Tuning an antibody Fv against a CdiI immunity protein

Target, a CdiI immunity protein domain-containing protein from Streptosporangiaceae: MEDYQRMIIGQMVERIDLYGSGEIPLPKLVEDIRGLFEAADPRELSIRDSFEEIWAELDAESELRTEPWAPPGLADDAHLREILRRLRSWIEWYGLAPSDP

Starting Fv: VH: DVQLQESGPSLVKPSQTLSLTCSVTGDFVFLLRVSWIRKFPGNRLEYMGYVDQDGYTYYNPSLKSRISITRDTSKNQYYLDLNSVTTEDTATYYCANSLAIYWGQGTLVTVSA VL: DIVLTQSPATLSVTPGNSVSLSCRASQSVGHYLHWYQQKSHESPRLLIKFASTLLSGIPSRFSGSGSGTDFTLSINSVETEDFGMYFCQQTFLQLRTFGGGTKLEIK

Folding the sequences together gives this model.
Amino acid sequence: MEDYQRMIIGQMVERIDLYGSGEIPLPKLVEDIRGLFEAADPRELSIRDSFEEIWAELDAESELRTEPWAPPGLADDAHLREILRRLRSWIEWYGLAPSDP
Amino acid sequence: DVQLQESGPSLVKPSQTLSLTCSVTGDFVFLLRVSWIRKFPGNRLEYMGYVDQDGYTYYNPSLKSRISITRDTSKNQYYLDLNSVTTEDTATYYCANSLAIYWGQGTLVTVSA
Amino acid sequence: DIVLTQSPATLSVTPGNSVSLSCRASQSVGHYLHWYQQKSHESPRLLIKFASTLLSGIPSRFSGSGSGTDFTLSINSVETEDFGMYFCQQTFLQLRTFGGGTKLEIK
């Protein structure tokens, strides 16, 4: 794990906490988490695929709440909480991954 | 890479419970969310539901009264139970990861008297 | 439920020719639309994720386009190993749904 990647991991956790405290809205969280991931730029496809899966679900819940074409009543707060829990677990796991042997 | 494999009986009688196991091996299995998907005769695919690493589940509303998806964290195994089956539950059953990048080989289950 | 309608149901093609397969959603799914190939006696294989992103290891003759409700899978210069079933899937809602499939067969 590179030092800049460790800093980015910390910023991801901070953004989730800012959303949880109501200091940033969900679309901002979605944008910031994606930007931080791309700045970390992990090369392994399985790492990228696992993040993309979680992020895509987070973005879909944001779109259900914010996009004018989204039908009302389909946003699911329990699902959003599960997504955020999975995202925290992913971030923790990635922070423990060895950078190189 | 993740590898998934379904196992269980190929024949189940009406009104019984269909029980299947998905065995998972490979990298990144600790965060794996496993889905069950079935393919009916005539090529119609149906998403059945999922279970995640903490036991949180989602079920297709059409199956909600009959379905249970569980896991055993010590064995990396995921289980599908479908109660009160009828001949309409005859299908090939697959387990897959959440985005369905990795699928099991599928197991045909026939429901017949 | 989001209904995905694939057309045509069957598409006959001579190898070397190009084809397009259609998937239409009953409501917008944004770009949360994925394409699978299933050959006889095999499990489905993901080809395209998020409408247009080609999976690693999938030949570049496959491509995807569209967003919202109308999506297309294109195969340039079809090869004999491409024959089989093709399914679209949406993951915009927690209840994932699949299209009815298009059978790609040799003419």

The site is mostly helical. It includes an acidic stretch from Asp49 to Glu63, a hydrophobic patch at Leu64, Trp69 and Leu74, and a helix carrying Glu82, Arg85, Arg86, Trp90 and Trp93. Numbering is sequential along each chain. Antibody residues are labelled heavy or light, and all others belong to the target.

Every structure and outcome here is computed, and none has been checked by experiment. Each mutant is compared with its parent, the best design up to that point.

1. Light Gln94His alters a CDR-L3 residue that hydrogen bonds to and rests against His79. The mutant ranks about level, so the parent stays. The histidine still touches His79 but bonds to Asp76, apparently an even trade.

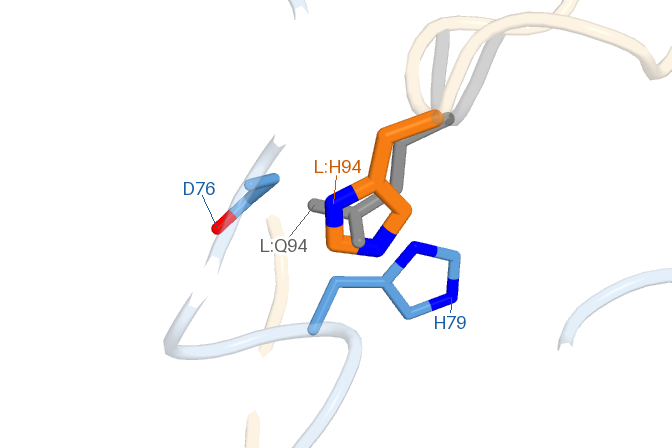
Light Gln94His near Asp76 and His79, with the old side chain gray, the new one orange and target residues blue. Here and below, any dashes link polar atoms that lie close in one sampled model; the text counts only contacts that most of the models share.

2. Heavy Leu32Pro, at a CDR-H1 position with no steady contact, accompanies light Gln94Arg beside His79. Predicted binding is stronger, and both carry forward. The arginine keeps the His79 contact and forms salt bridges with Asp76 and Glu82, while the proline grazes Glu53 and Arg86. Charge pairing is a plausible reason, though proline may also stiffen its loop.

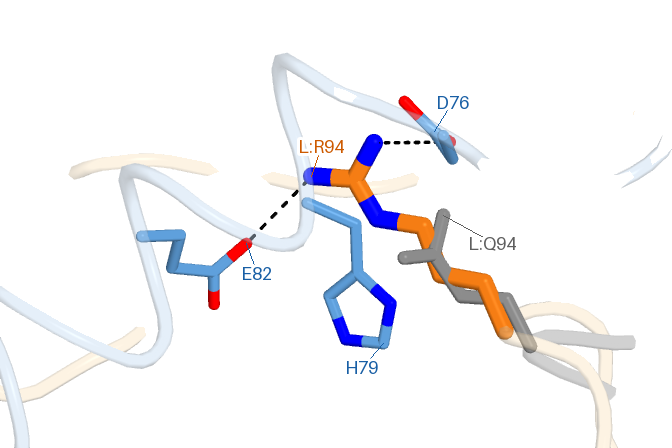
Light Gln94Arg with Asp76, His79 and Glu82.

3. Heavy Val29Asp changes a residue that brushes Trp93, and heavy Tyr50Phe one that contacts and hydrogen bonds to Glu82. This pair ranks far lower and is dropped. No reliable pose emerges, so contacts cannot explain the result.

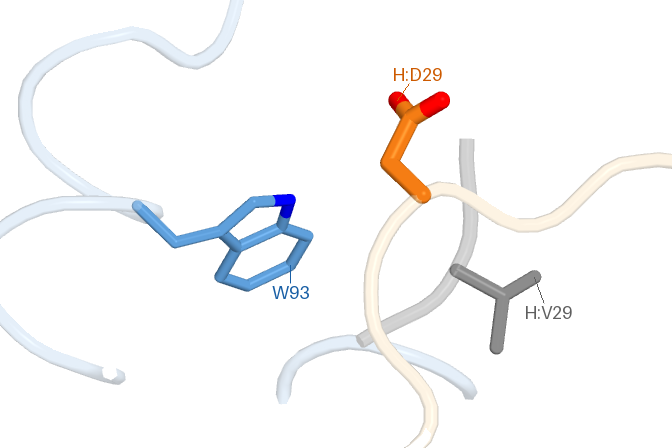
Heavy Val29Asp with Trp93.

4. Heavy Phe30Tyr, heavy Gln53Leu and light Arg94Leu come together. The phenylalanine lies against Ser50, Ser89, Trp90 and Trp93, the glutamine bonds to Ser89, and the arginine pairs with Asp76 and Glu82. Predicted binding is much weaker, and the parent stays. The pose is too uncertain to read. Leucine can make neither hydrogen bonds nor salt bridges through its side chain, but no single substitution can be blamed.

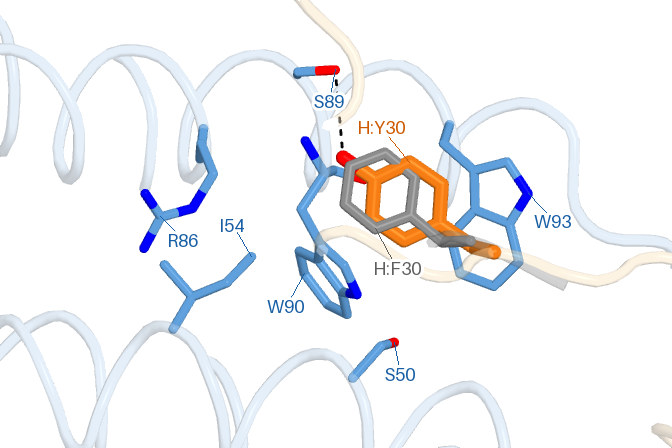
Heavy Phe30Tyr with Ser50, Ser89, Trp90 and Trp93.

5. Heavy Phe30Met replaces that same ring, and heavy Ser98Ala removes a hydroxyl from a residue bonded to Glu53. The mutant ranks lower and is set aside. Methionine retains only Trp90, and alanine touches Glu53 without the bond. A flexible chain probably covers the tryptophans less well than a flat ring, although the lost bond could contribute.

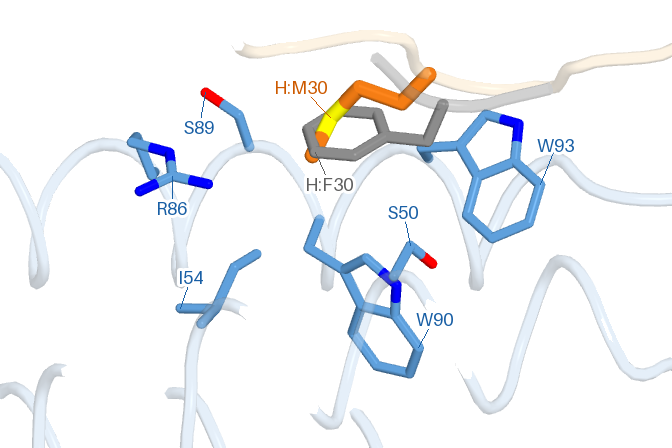
Heavy Phe30Met with Ser50, Ser89, Trp90 and Trp93.

6. Heavy Ile101Gln changes a CDR-H3 residue lying against Asp49. It ranks higher and becomes the parent. Glutamine only skims Leu45 and Asp49, so the contacts offer little explanation. An amide may simply suit this acidic edge better than a branched hydrocarbon.

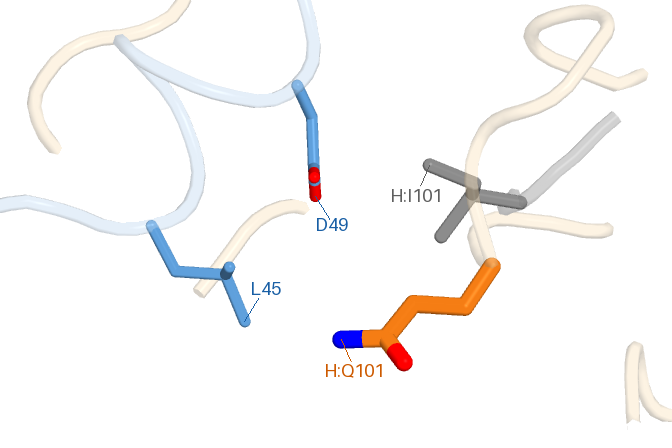
Heavy Ile101Gln with Leu45 and Asp49.

7. Light Tyr32Arg, Phe92Trp and Arg94Ala are combined. The tyrosine covers Ala56, Asp59 and Ala60 and bonds to Asp59, the phenylalanine touches Ala60, Leu64 and Trp69, and the arginine holds Asp76 and Glu82. Predicted binding is far weaker, so none is kept. In a shifted pose, the new arginine misses Asp59, tryptophan meets Leu64 and Leu74, and alanine has no steady partner. An acidic surface evidently does not reward every added positive charge, at least when other contacts go too.

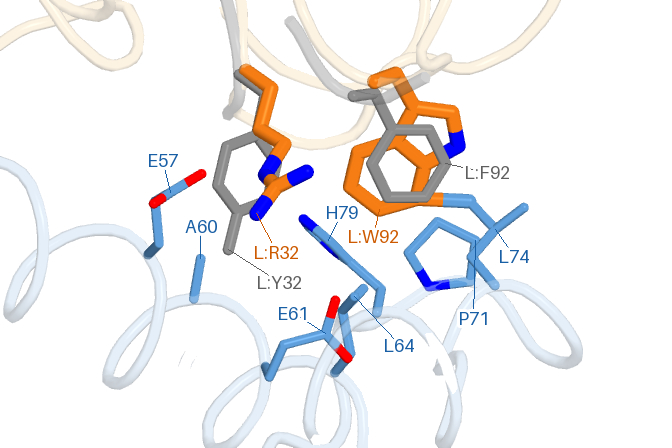
Light Tyr32Arg and Phe92Trp near Ala60, Glu61, Leu64 and Leu74, with the old binder laid onto the new pose.

8. Heavy Phe30Ser removes the ring on Trp90 and Trp93, while light Leu93Tyr enlarges a residue touching Leu64 and Leu74. The result ranks far below the parent and is discarded. Serine keeps only Trp93 and tyrosine only Leu74, which suggests poorer packing at both hydrophobic patches.

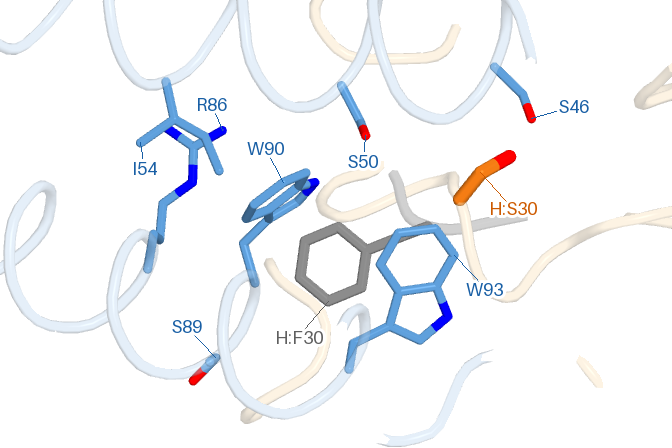
Heavy Phe30Ser with Ser50, Ser89, Trp90 and Trp93.

9. Heavy Phe30Tyr, at the tryptophans, is joined by heavy Ala100Leu, at a position without steady contact, and light Tyr32His, at the ring bonded to Asp59. Predicted binding is much stronger, and all three enter the parent. Tyrosine stays on Trp90 and Trp93, and leucine finds no stable partner. Histidine preserves the old contacts and adds a hydrogen bond to Glu63. That looks helpful, since a compact polar ring suits neighbouring carboxylates, but the credit cannot be divided. Phe30Tyr was also in mutant 4, so it is not harmful in every setting.

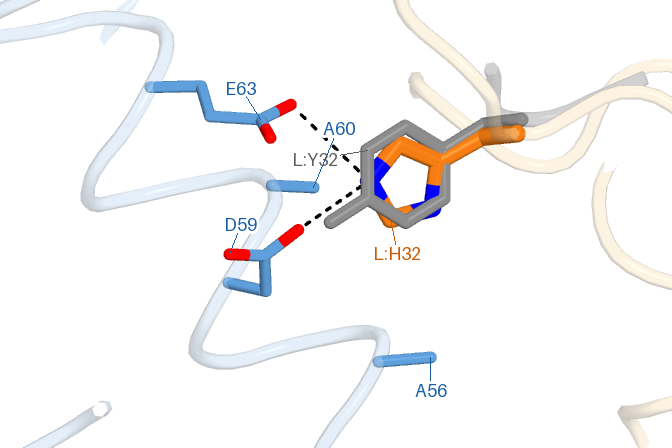
Light Tyr32His with Ala56, Asp59, Ala60 and Glu63.

10. Heavy Phe28Glu and Tyr30Ser replace two CDR-H1 rings. The first touches Ile47, Trp93, Ala97 and Pro98, with a backbone bond to Ser46, and the second covers Trp90 and Trp93. The mutant ranks far lower and is not kept. Glutamate merely grazes Ser46, serine just reaches Trp93, and heavy Pro32 leaves Glu53 and Ile54. These polar replacements seem unable to hold the loop on a nonpolar surface.

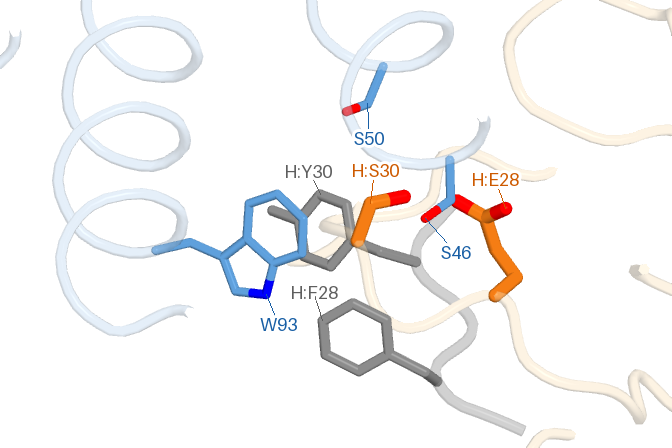
Heavy Phe28Glu and Tyr30Ser near Ser46, Ser50 and Trp93, with the old binder laid onto the new pose.

11. Heavy Asp52Met alters a salt bridge partner of Arg86. With it come light Gln27Val, at a residue skimming Pro71 and Leu74, and light Phe92Asn, at the ring on Ala60, Glu63, Leu64 and Trp69. Predicted binding is far weaker, and the parent stands. Methionine touches Arg86 without pairing charges, valine meets Pro71, and asparagine hardly reaches the ring's former partners. Both the lost bridge and the lost packing are likely costs.

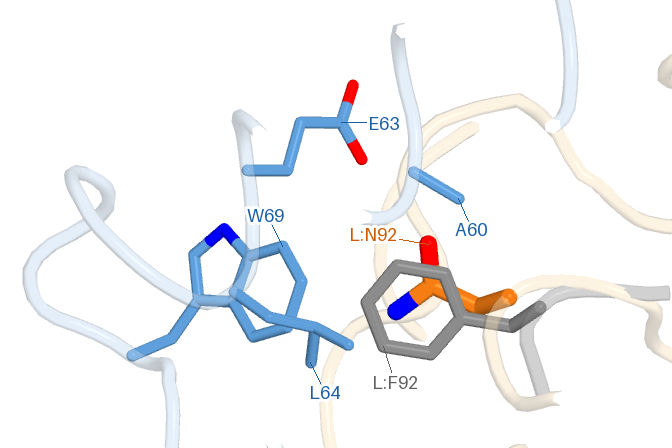
Light Phe92Asn with Ala60, Glu63, Leu64 and Trp69.

12. Heavy Phe28Met replaces the ring near Ile47 and Trp93, and heavy Ser98Arg lengthens a residue touching Glu53. This mutant ranks lower and is dropped. Methionine has no steady contact, and arginine lies against Ser46 and Asp49 without a salt bridge. Heavy Pro32 also loses Ser50, Glu53 and Ile54, so either substitution may have unseated CDR-H1.

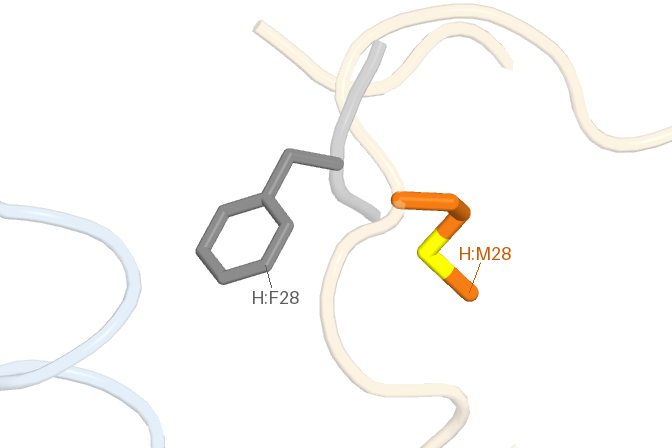
Heavy Phe28Met, with the old binder laid onto the new pose and no target residue close enough to draw.

13. Heavy Phe28Tyr adds a hydroxyl to the same ring, while heavy Tyr56Ser shortens a residue that touches Glu82 and bonds to Arg85. Predicted binding is weaker, so the parent remains. The new tyrosine makes no lasting contact, and serine only brushes Arg85. The hydroxyl may fit poorly here, or the missing ring along Arg85 may be the larger cost.

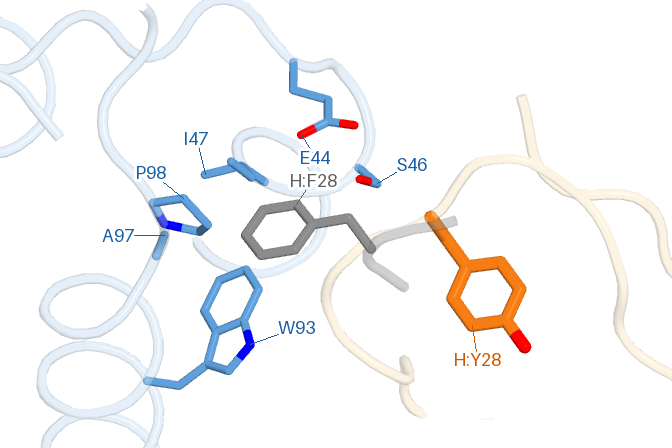
Heavy Phe28Tyr with Ser46, Ile47, Trp93, Ala97 and Pro98.

14. Heavy Tyr56His changes the ring on Glu82 and Arg85, and light Ser28Leu a residue against Trp69. The pair ranks far lower and is discarded. Histidine keeps the Arg85 bond but loses Glu82, and leucine still touches Trp69. Elsewhere, heavy Asp54 loses its bond to Ser89 and light His32 its bond to Glu63. These modest shifts do not clearly explain so large a drop.

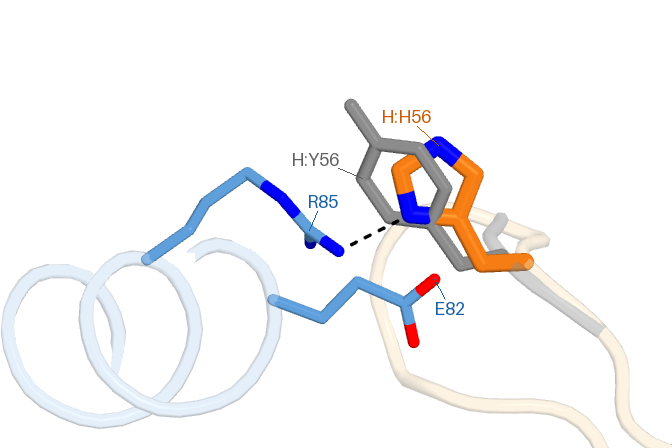
Heavy Tyr56His with Glu82 and Arg85.

15. Heavy Tyr50Glu replaces a residue hydrogen bonded to Glu82, alongside light Leu55Val and Arg96Tyr, where neither old residue has a steady contact in this parent. The mutant ranks higher, and all three carry forward. Glutamate and valine make no stable contact, and tyrosine grazes Glu57. Heavy Gln101 gains a hydrogen bond to Glu52, so the benefit may be indirect. The bond from heavy Tyr50 appears dispensable.

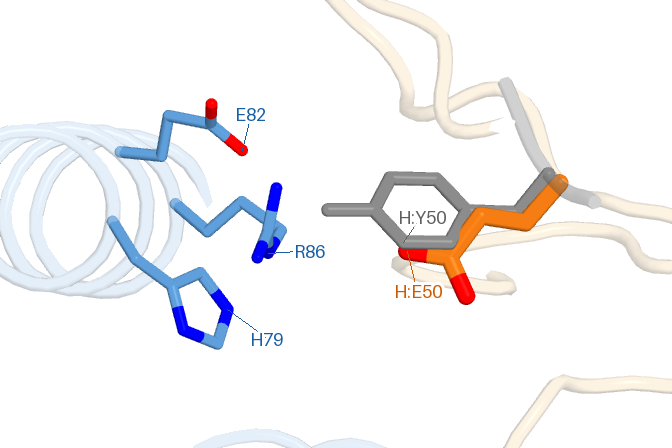
Heavy Tyr50Glu with His79, Glu82 and Arg86.

16. Heavy Leu99Phe changes a residue on Glu52 and Glu53, and light Ser28Val one on Trp69. Predicted binding is essentially unchanged, and the parent is retained. Both keep their partners, though heavy Asn97 and Gln101 lose hydrogen bonds to Glu53 and Glu52. The extra bulk seems tolerated without buying anything.

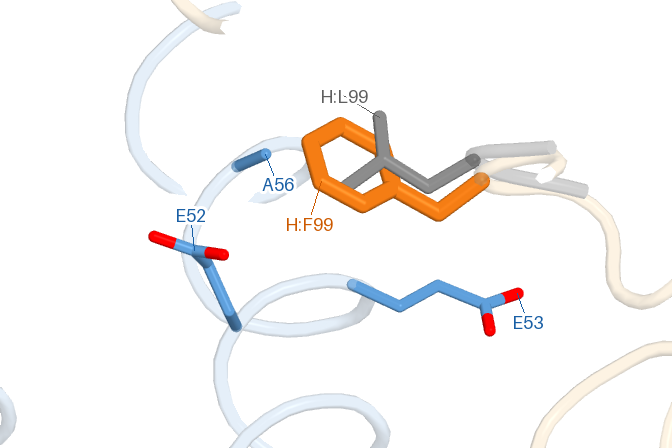
Heavy Leu99Phe with Glu52, Glu53 and Ala56.

17. Heavy Tyr30Leu, heavy Gln101Asn and light His32Ile replace, respectively, the ring on Trp90 and Trp93, the amide bonded to Glu52, and the ring bonded to Asp59 and Glu63. The mutant ranks far lower and is dropped. Leucine keeps only Trp93, asparagine barely reaches Asp49, and isoleucine retains just Ala60. Lost reach and lost hydrogen bonds probably add up.

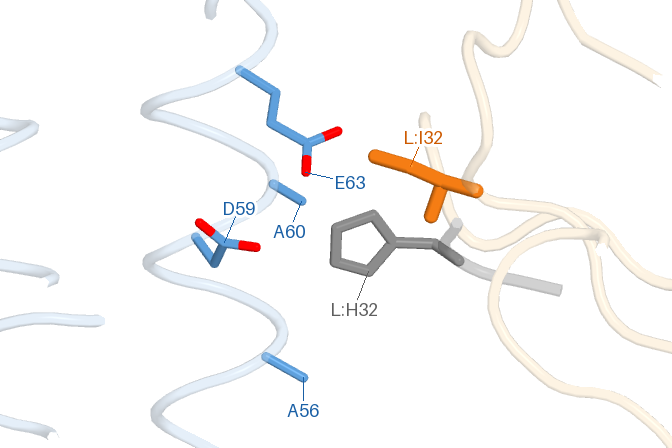
Light His32Ile with Ala56, Asp59, Ala60 and Glu63.

18. Heavy Asp54Leu alters the salt bridge partner of Arg85, heavy Leu99Thr the residue on Glu52 and Glu53, and light Phe50Lys the ring on Glu52 and Ala56. Predicted binding is much weaker, so the parent stays. Leucine touches Arg85 without a bridge, threonine keeps only Glu53, and lysine just skims Trp55. The mutant seems to give up both charge pairing and packing, while the lysine finds no acid to compensate.

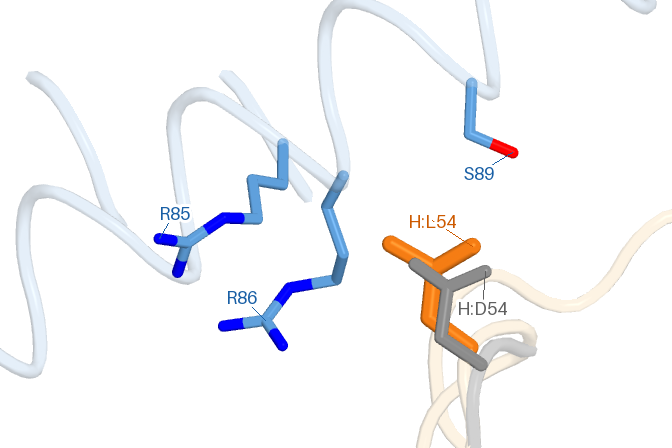
Heavy Asp54Leu with Arg85, Arg86 and Ser89.

The best design is mutant 15, which ranks far above the start and has a confidently predicted interface. It carries heavy Phe30Tyr, Leu32Pro, Tyr50Glu, Ala100Leu and Ile101Gln, plus light Tyr32His, Leu55Val, Gln94Arg and Arg96Tyr.

Final Fv: VH: DVQLQESGPSLVKPSQTLSLTCSVTGDFVYLPRVSWIRKFPGNRLEYMGEVDQDGYTYYNPSLKSRISITRDTSKNQYYLDLNSVTTEDTATYYCANSLLQYWGQGTLVTVSA VL: DIVLTQSPATLSVTPGNSVSLSCRASQSVGHHLHWYQQKSHESPRLLIKFASTLVSGIPSRFSGSGSGTDFTLSINSVETEDFGMYFCQQTFLRLYTFGGGTKLEIK

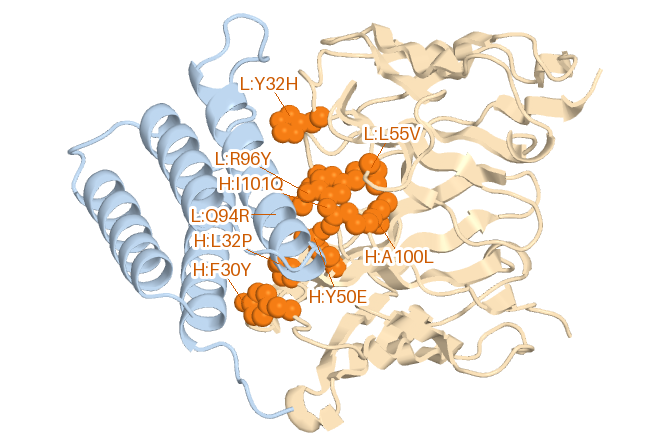
The final complex, with the target pale blue, the binder pale orange and side chains that differ from the start as orange spheres.

The predictions favor an aromatic ring at heavy 30 against Trp90 and Trp93, with phenylalanine retained at heavy 28. On the other hydrophobic patch, they favor light Phe92 against Leu64 and Trp69, and light Leu93 against Leu64 and Leu74. Along the acidic helix, the preferred design combines hydrogen bond donors (light His32 for Asp59 and Glu63, heavy Gln101 for Glu52) with packing from light Phe50 and leucine or phenylalanine at heavy 99. Charges are matched locally: heavy Asp52 with Arg86, heavy Asp54 with Arg85 (backed by heavy Tyr56), heavy Arg33 with Glu53 and Glu57, and light Arg94 with Glu82.

Most substitutions were tested in groups, so these preferences are inferences, and only heavy Ile101Gln improved the ranking alone. Still, the predictions argue against swapping the contacting rings for small or flexible side chains, replacing paired charges with hydrophobic ones, or adding arginine or lysine merely because the surface is acidic.